The target is the CRISPR-associated endonuclease Cas2 from Acidithiobacillaceae.

Target sequence: MSRLWMICYDINDSRRRRAIEQELQRYGDRVQKSVFECLLNPEQLRALRTNLLLFLDQEHDSIRYYPLCKRCQDKVCWQGIGNRPDTAEWHIM

Starting minibinder sequence: NEEETEEEVDRQYPLVMMLFKIAMEALKKGPKEARKVKEAYKEMLKAAEKSGSGLSLIRLGLRNLIRILEEELAQ

Here is the predicted structure of the unmutated complex.
């Protein structure tokens, strides 16, 4: 079952950061400079974590994955530019 | 000399993903094929490191893939 993940990263090299962001963009949306929100099932999460590891320098970089339960998703607030988290499953109509 | 262009990084990204796919397929075939790929990647990394500071994502990807293969083979 899919869940919204908030994925935060601290990547100190522009080359590694670009590759990590390209992978994250396949799964979700950037909501802050170093934060993505991704709707993922367990299989997709495992794949994403593995793929991001390919571009991670384990001595200098970090990535954190925070799961948001459905109740928490509905309570996300924002100020300034932004939108509520996108949790719609596309094409279910 | 330590800064690659966005275009150079963009060219390397899909190559690293291809190397990952090859490694995963080798693991599915069994330990013998996975060891062959691991040793090939070690040689590729050695060659890439001799070429200087370029190919930074490919060098990083190879190091990470070799580690993944070693971990899976050691199970």

Every structure and binding effect described here is a computed prediction, and none has been measured.

What happens with isoleucine in place of Ser56, in the binder's third helix? The candidate performs about as well in silico as the starting design, which remains the running best. Serine rests against the target's Arg15, and the larger, nonpolar isoleucine does the same. Elsewhere, the binder's Glu4 gives up its salt bridge to Arg15 and its Met17 leaves the target's Asn51, while its Thr5 picks up the target's Ser14 and Arg15. Contacts are traded with no net benefit.

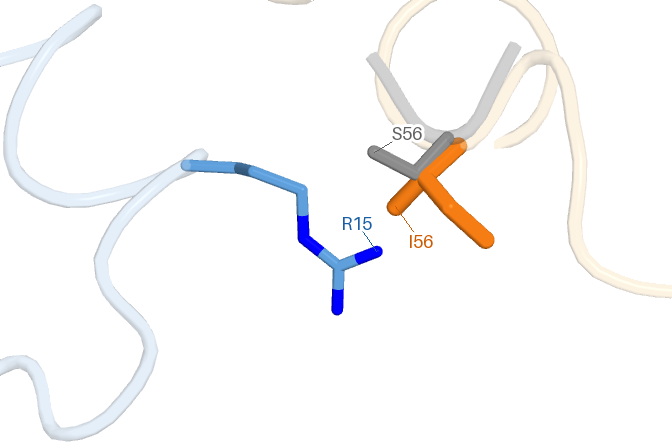
Isoleucine in place of Ser56 beside the target's Arg15, with the old side chain in gray, the new one in orange and the target in blue. Dashes in these pictures mark polar contacts in a single prediction; the description keeps to bonds found in a majority of the models.

How does the binder fare with aspartate in place of Glu2, in the opening loop, and methionine in place of Ile68, in the third helix? This candidate outperforms the running best in silico, and both substitutions are carried forward. Glu2 only grazes the target's Arg15, and the shorter aspartate makes no lasting contact. Ile68 just brushes the target's Leu53 and Leu54, whereas methionine settles against both. A long, flexible, nonpolar side chain plausibly reaches these leucines more easily, but the substitutions arrive together, so neither can claim the gain alone.

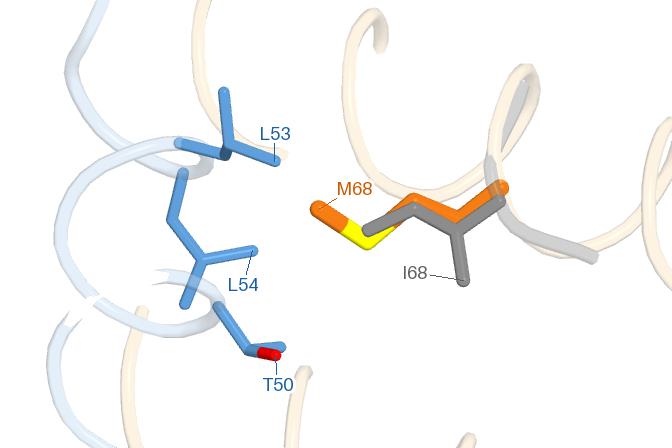
Methionine in place of Ile68, with the target's Thr50, Leu53 and Leu54.

What about glutamine in place of Tyr13, in the first helix, together with phenylalanine in place of Asn64, in the third? The pair underperforms in silico by a wide margin and is dropped. In the running best, Tyr13 lies against the target's Ala19, Gln22 and Phe55 and hydrogen bonds to its Glu23. Asn64 touches the target's Leu54 and hydrogen bonds to the backbone of Leu53, Leu54 and Leu56. The candidate cannot be placed on the target with confidence, so its new contacts are unknown. Glutamine lacks tyrosine's broad ring and phenylalanine lacks asparagine's amide, and either loss could matter.

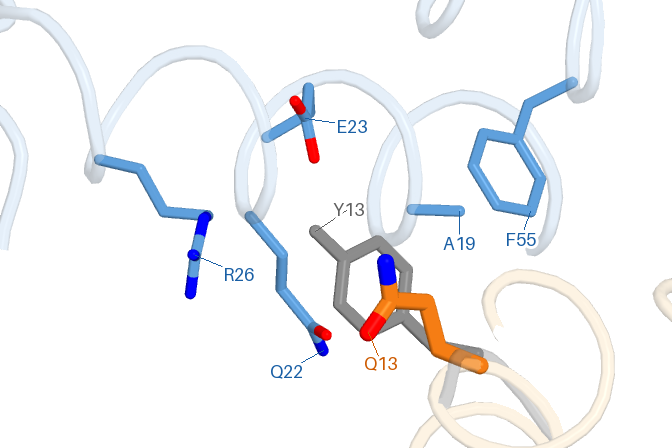
Glutamine in place of Tyr13, laid onto the earlier design's pose, with the target's Ala19, Gln22, Glu23, Arg26 and Phe55.

Does isoleucine in place of Leu65, in the third helix, make a difference? It does: the candidate outperforms in silico and becomes the running best. Both side chains sit against the target's Leu54, so the contacts alone do not explain the gain. Isoleucine is similarly hydrophobic but branches closer to the backbone, and that shape may fit a little more snugly here.

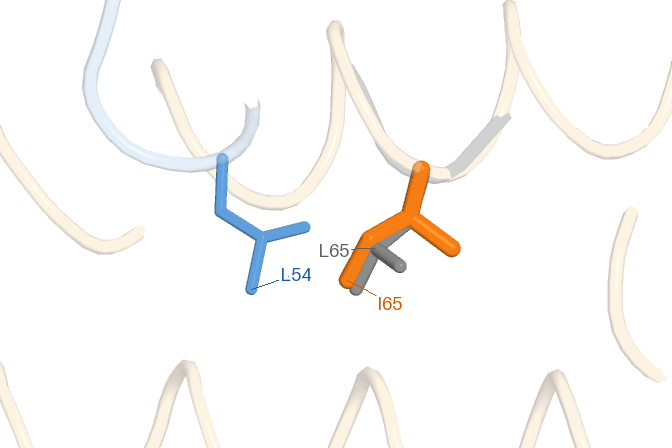
Isoleucine in place of Leu65, next to the target's Leu54.

And lysine in place of Arg59, on the same helix? The result in silico is essentially unchanged, and arginine stays. Neither side chain keeps up any contact with the target. Exchanging one long, positively charged residue for another at such a position gives the interface little to respond to.

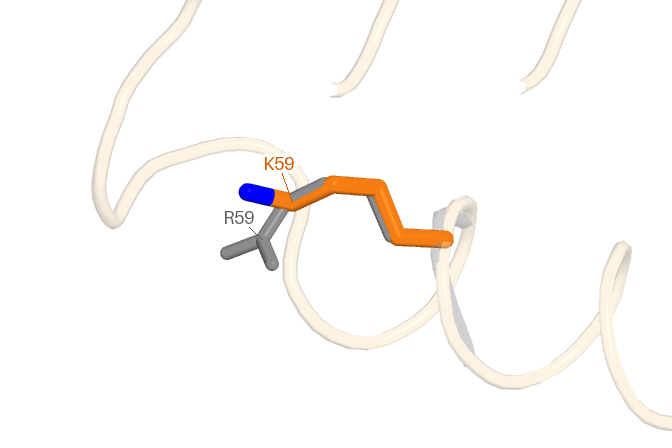
Lysine in place of Arg59, with no target residue near enough to be drawn.

What follows from lysine in place of Ser53, in the binder loop before the third helix? The candidate is level with the running best in silico and is not kept. Serine makes only a glancing contact with the target's Arg15, and lysine has no steady partner. A new positive charge near an arginine could be unfavorable, but a flexible lysine can probably turn toward solvent.

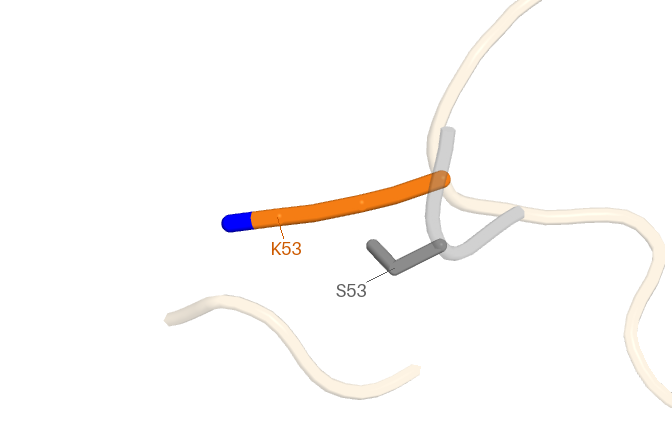
Lysine in place of Ser53, with no target residue close enough to show.

How does glycine in place of Phe20, in the first helix, turn out? It outperforms the running best in silico and is carried forward. Phenylalanine presses against the target's Thr50 and Leu54, while glycine, with no side chain, scarcely reaches Leu54. The binder's Met17 gains a contact with the target's Glu23, but its Ser56, Leu57 and Met68 lose theirs with the target's Arg15, Ala19 and Leu54, respectively.

These changes do not readily explain an improvement, especially as glycine usually destabilizes a helix. One possibility is that the ring crowds the interface and that removing it lets the binder settle differently. Evidently a side chain can touch the target without being the best occupant of its position.

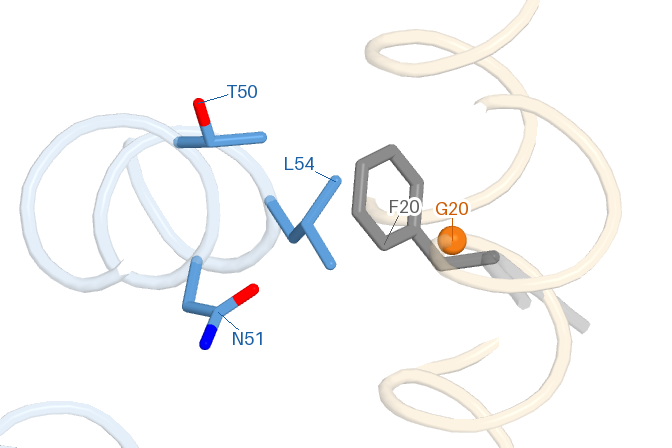
Glycine in place of Phe20, with the target's Thr50, Asn51 and Leu54.

What does phenylalanine in place of Asn64 do on its own? The candidate heavily underperforms in silico, and asparagine is retained. The ring does lie against the target's Leu53 and Leu54, but the hydrogen bonds to the backbone of Leu53, Leu54 and Leu56 are gone. Here a target helix gives way to a loop, and helix ends typically expose backbone groups that need polar partners. Asparagine's amide can serve them, and nonpolar packing appears to be a poor replacement. This substitution could account for the earlier result with glutamine at binder position 13, though it does not show that glutamine is harmless.

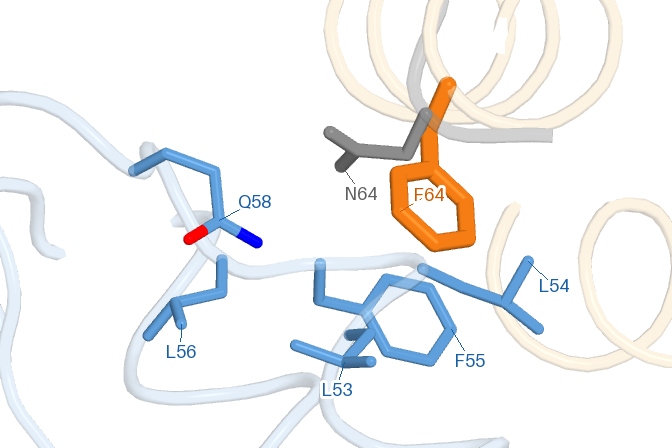
Phenylalanine in place of Asn64, with the target's Leu53, Leu54, Phe55, Leu56 and Gln58.

What is the effect of proline in place of Val16, within the first helix? In silico the candidate underperforms severely, so it is set aside. Valine nestles against the target's Leu54 and Phe55, whereas no reliable arrangement of the complex emerges with proline. Proline has no backbone amide hydrogen to donate and tends to kink a helix. The likely problem is distortion of the helix that also presents the binder's Tyr13 and Met17, beyond any loss of valine's own contacts.

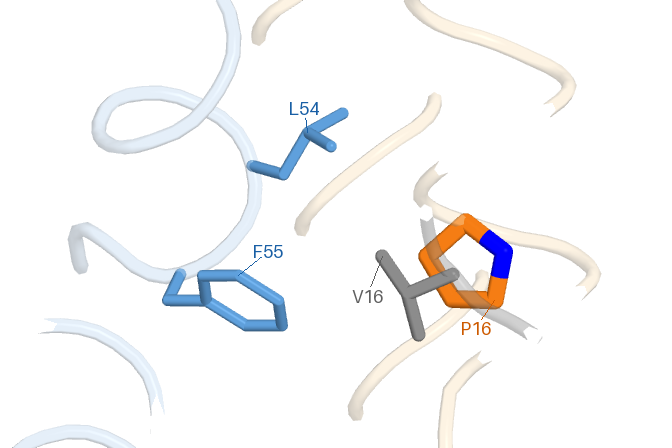
Proline in place of Val16, with the target's Leu54 and Phe55.

Where do methionine in place of Tyr13 and valine in place of Asn64 leave the design? Far behind: this candidate underperforms in silico, and neither substitution is kept. In the running best, tyrosine covers the target's Ala19, Gln22, Glu23 and Phe55 and hydrogen bonds to Glu23, while asparagine engages the target's backbone. The candidate's position on the target is too uncertain to assign contacts. Both replacements are nonpolar and cannot reproduce those hydrogen bonds. Because position 64 changes too, the separate importance of Tyr13 remains unresolved.

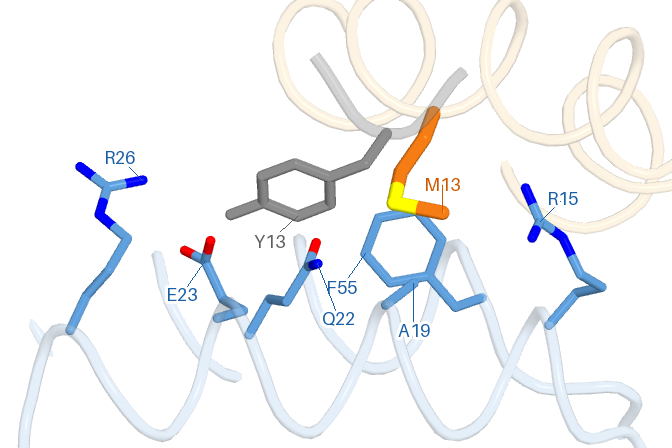
Methionine in place of Tyr13, with the target's Arg15, Ala19, Gln22, Glu23, Arg26 and Phe55.

What about proline in place of Glu6, near the start of the first helix? It neither outperforms nor underperforms appreciably in silico, and the running best stands. Glutamate leans on the target's Arg18 and forms a salt bridge with it, while proline keeps only the packing. That salt bridge therefore seems dispensable. Proline is generally easier to accommodate in a helix's first turn than in its middle, which may explain the contrast with position 16.

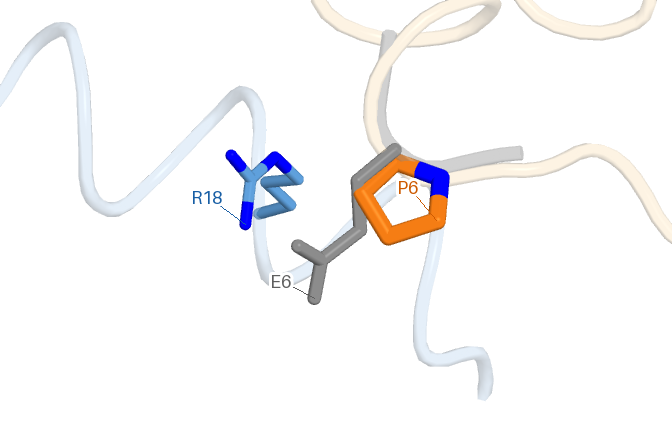
Proline in place of Glu6, beside the target's Arg18.

Does lysine in place of Arg67, in the third helix, change the outcome? The two designs are roughly tied in silico, so arginine remains. Arginine only skims the target's Gln58, whereas lysine hydrogen bonds to it. Meanwhile, the binder's Glu4 loses its salt bridge with the target's Arg15. The changes may offset each other, or both may count for little, as polar contacts exposed to water often do.

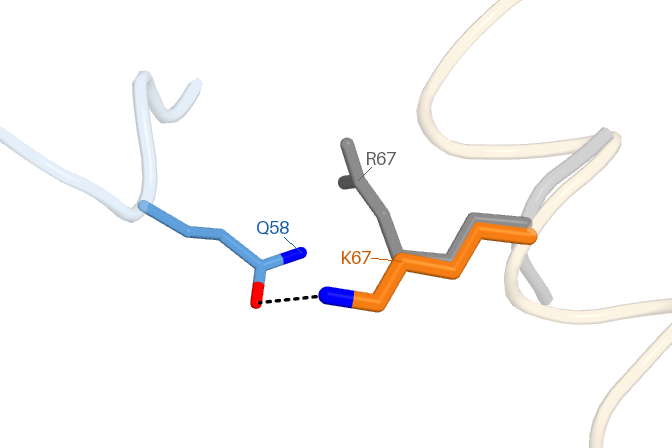
Lysine in place of Arg67, with the target's Gln58.

How does leucine in place of Asn64 compare? It underperforms the running best dramatically in silico and is discarded. Asparagine's hydrogen bonds to the backbone of the target's Leu53, Leu54 and Leu56 give way to a complex that cannot be modelled with confidence. Leucine is close to asparagine in size and branching, so phenylalanine's bulk is unlikely to be the whole story at this position. What phenylalanine, valine and leucine all lack is a side chain capable of hydrogen bonding.

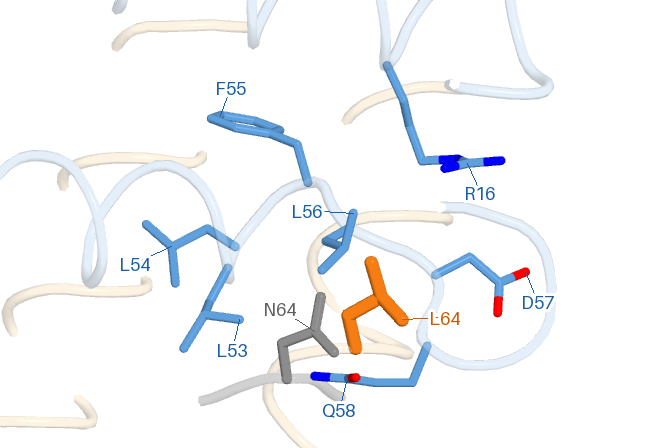
Leucine in place of Asn64, with the target's Arg16, Leu53, Leu54, Phe55, Leu56, Asp57 and Gln58.

What comes of aspartate in place of Glu4, in the opening loop, with tryptophan in place of Asp10, in the first helix? The combination underperforms by a large margin in silico and is not adopted. Glu4's packing and salt bridge with the target's Arg15 are replaced by a backbone hydrogen bond. Asp10's salt bridge to the target's Arg18 and hydrogen bond to Gln22 are replaced by tryptophan lying across Arg18, Ala19 and Gln22.

Other contacts shift too: the binder's Val9 leaves the target's Arg18, and its Leu57 moves from the target's Arg16 to Phe55. A bulky ring may suit this polar patch poorly. Glu4's salt bridge has disappeared before at no evident cost, which casts suspicion on tryptophan, but the pair cannot be separated.

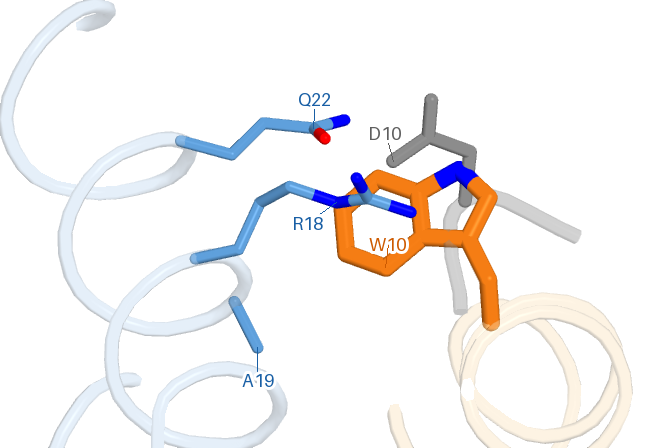
Tryptophan in place of Asp10, with the target's Arg18, Ala19 and Gln22.

What happens with isoleucine in place of Leu60 and alanine in place of Gly61, both in the third helix? Performance in silico holds about steady, and neither is carried forward. Isoleucine preserves leucine's contacts with the target's Arg16, Phe55 and Leu56 and adds Asp57. Alanine, like glycine, hardly reaches the target's Leu54. The binder's Thr5 and Glu8 take over from Glu4 at the target's Arg15, and its Asp10 loses the hydrogen bond to the target's Gln22. These conservative substitutions seem to leave the central hydrophobic fit intact.

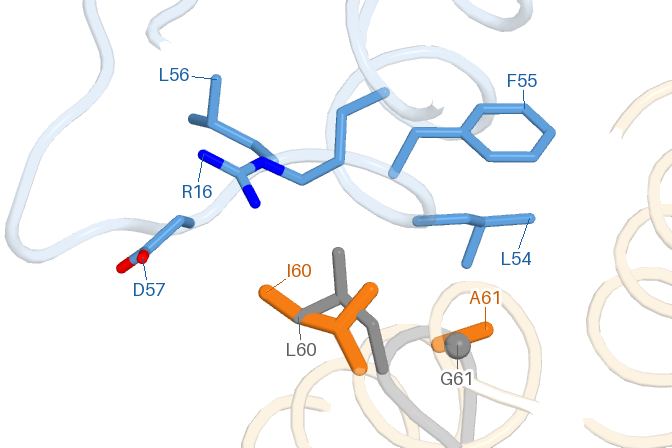
Isoleucine in place of Leu60 and alanine in place of Gly61, with the target's Arg16, Leu54, Phe55, Leu56 and Asp57.

And what of lysine in place of Glu6, a reversal of charge? The candidate about matches the running best in silico, so glutamate stays. Lysine still lies against the target's Arg18, but like charges now sit where a salt bridge was. The binder's Asp10 also loses its bridge to Arg18, and its Glu8 replaces Glu4 as the charged partner of the target's Arg15. Together with the proline result, this suggests that position 6 does not need a negative charge.

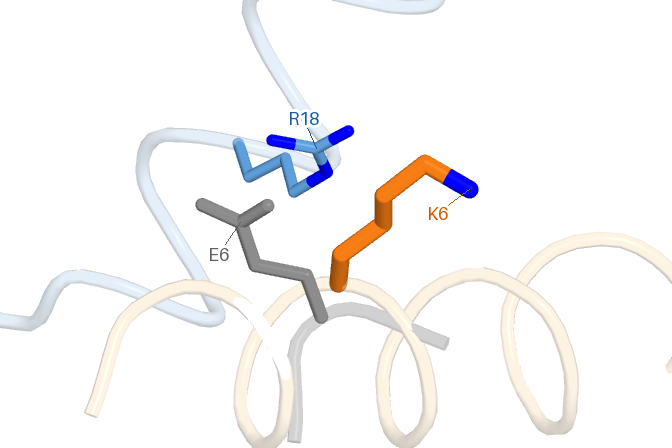
Lysine in place of Glu6, next to the target's Arg18.

The overall best design carries aspartate in place of Glu2, glycine in place of Phe20, isoleucine in place of Leu65 and methionine in place of Ile68. It far outperforms the starting design in silico, and its interface is predicted with confidence.

Final sequence: NDEETEEEVDRQYPLVMMLGKIAMEALKKGPKEARKVKEAYKEMLKAAEKSGSGLSLIRLGLRNIIRMLEEELAQ

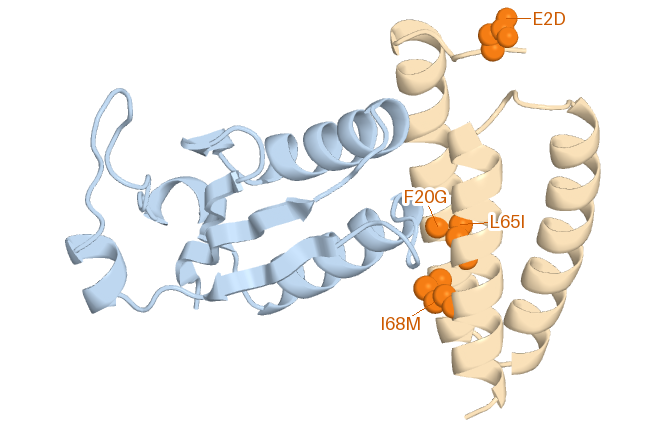
The whole final complex, with the target in pale blue, the binder in pale orange and the side chains that differ from the start as orange spheres.

So what does this target want from a binder? The predictions favor nonpolar side chains around the target's Leu54 and Phe55, supplied by the binder's Val16, Met17, Leu60 and Ile65. Among them, they most clearly favor asparagine at position 64, hydrogen bonding to the backbone where the target's helix ends. They also prefer glycine to phenylalanine at position 20 and support methionine at 68, though that appears only alongside aspartate at 2.

The binder's Tyr13, spanning the target's Ala19, Gln22, Glu23 and Phe55, and its Asp10, facing Arg18 and Gln22, are sensible to keep, although neither is ever changed alone. Individual salt bridges to the target's Arg15 and Arg18 look more negotiable. The predictions argue against a nonpolar residue at binder position 64, proline at position 16 and, less certainly, a bulky aromatic ring at position 10.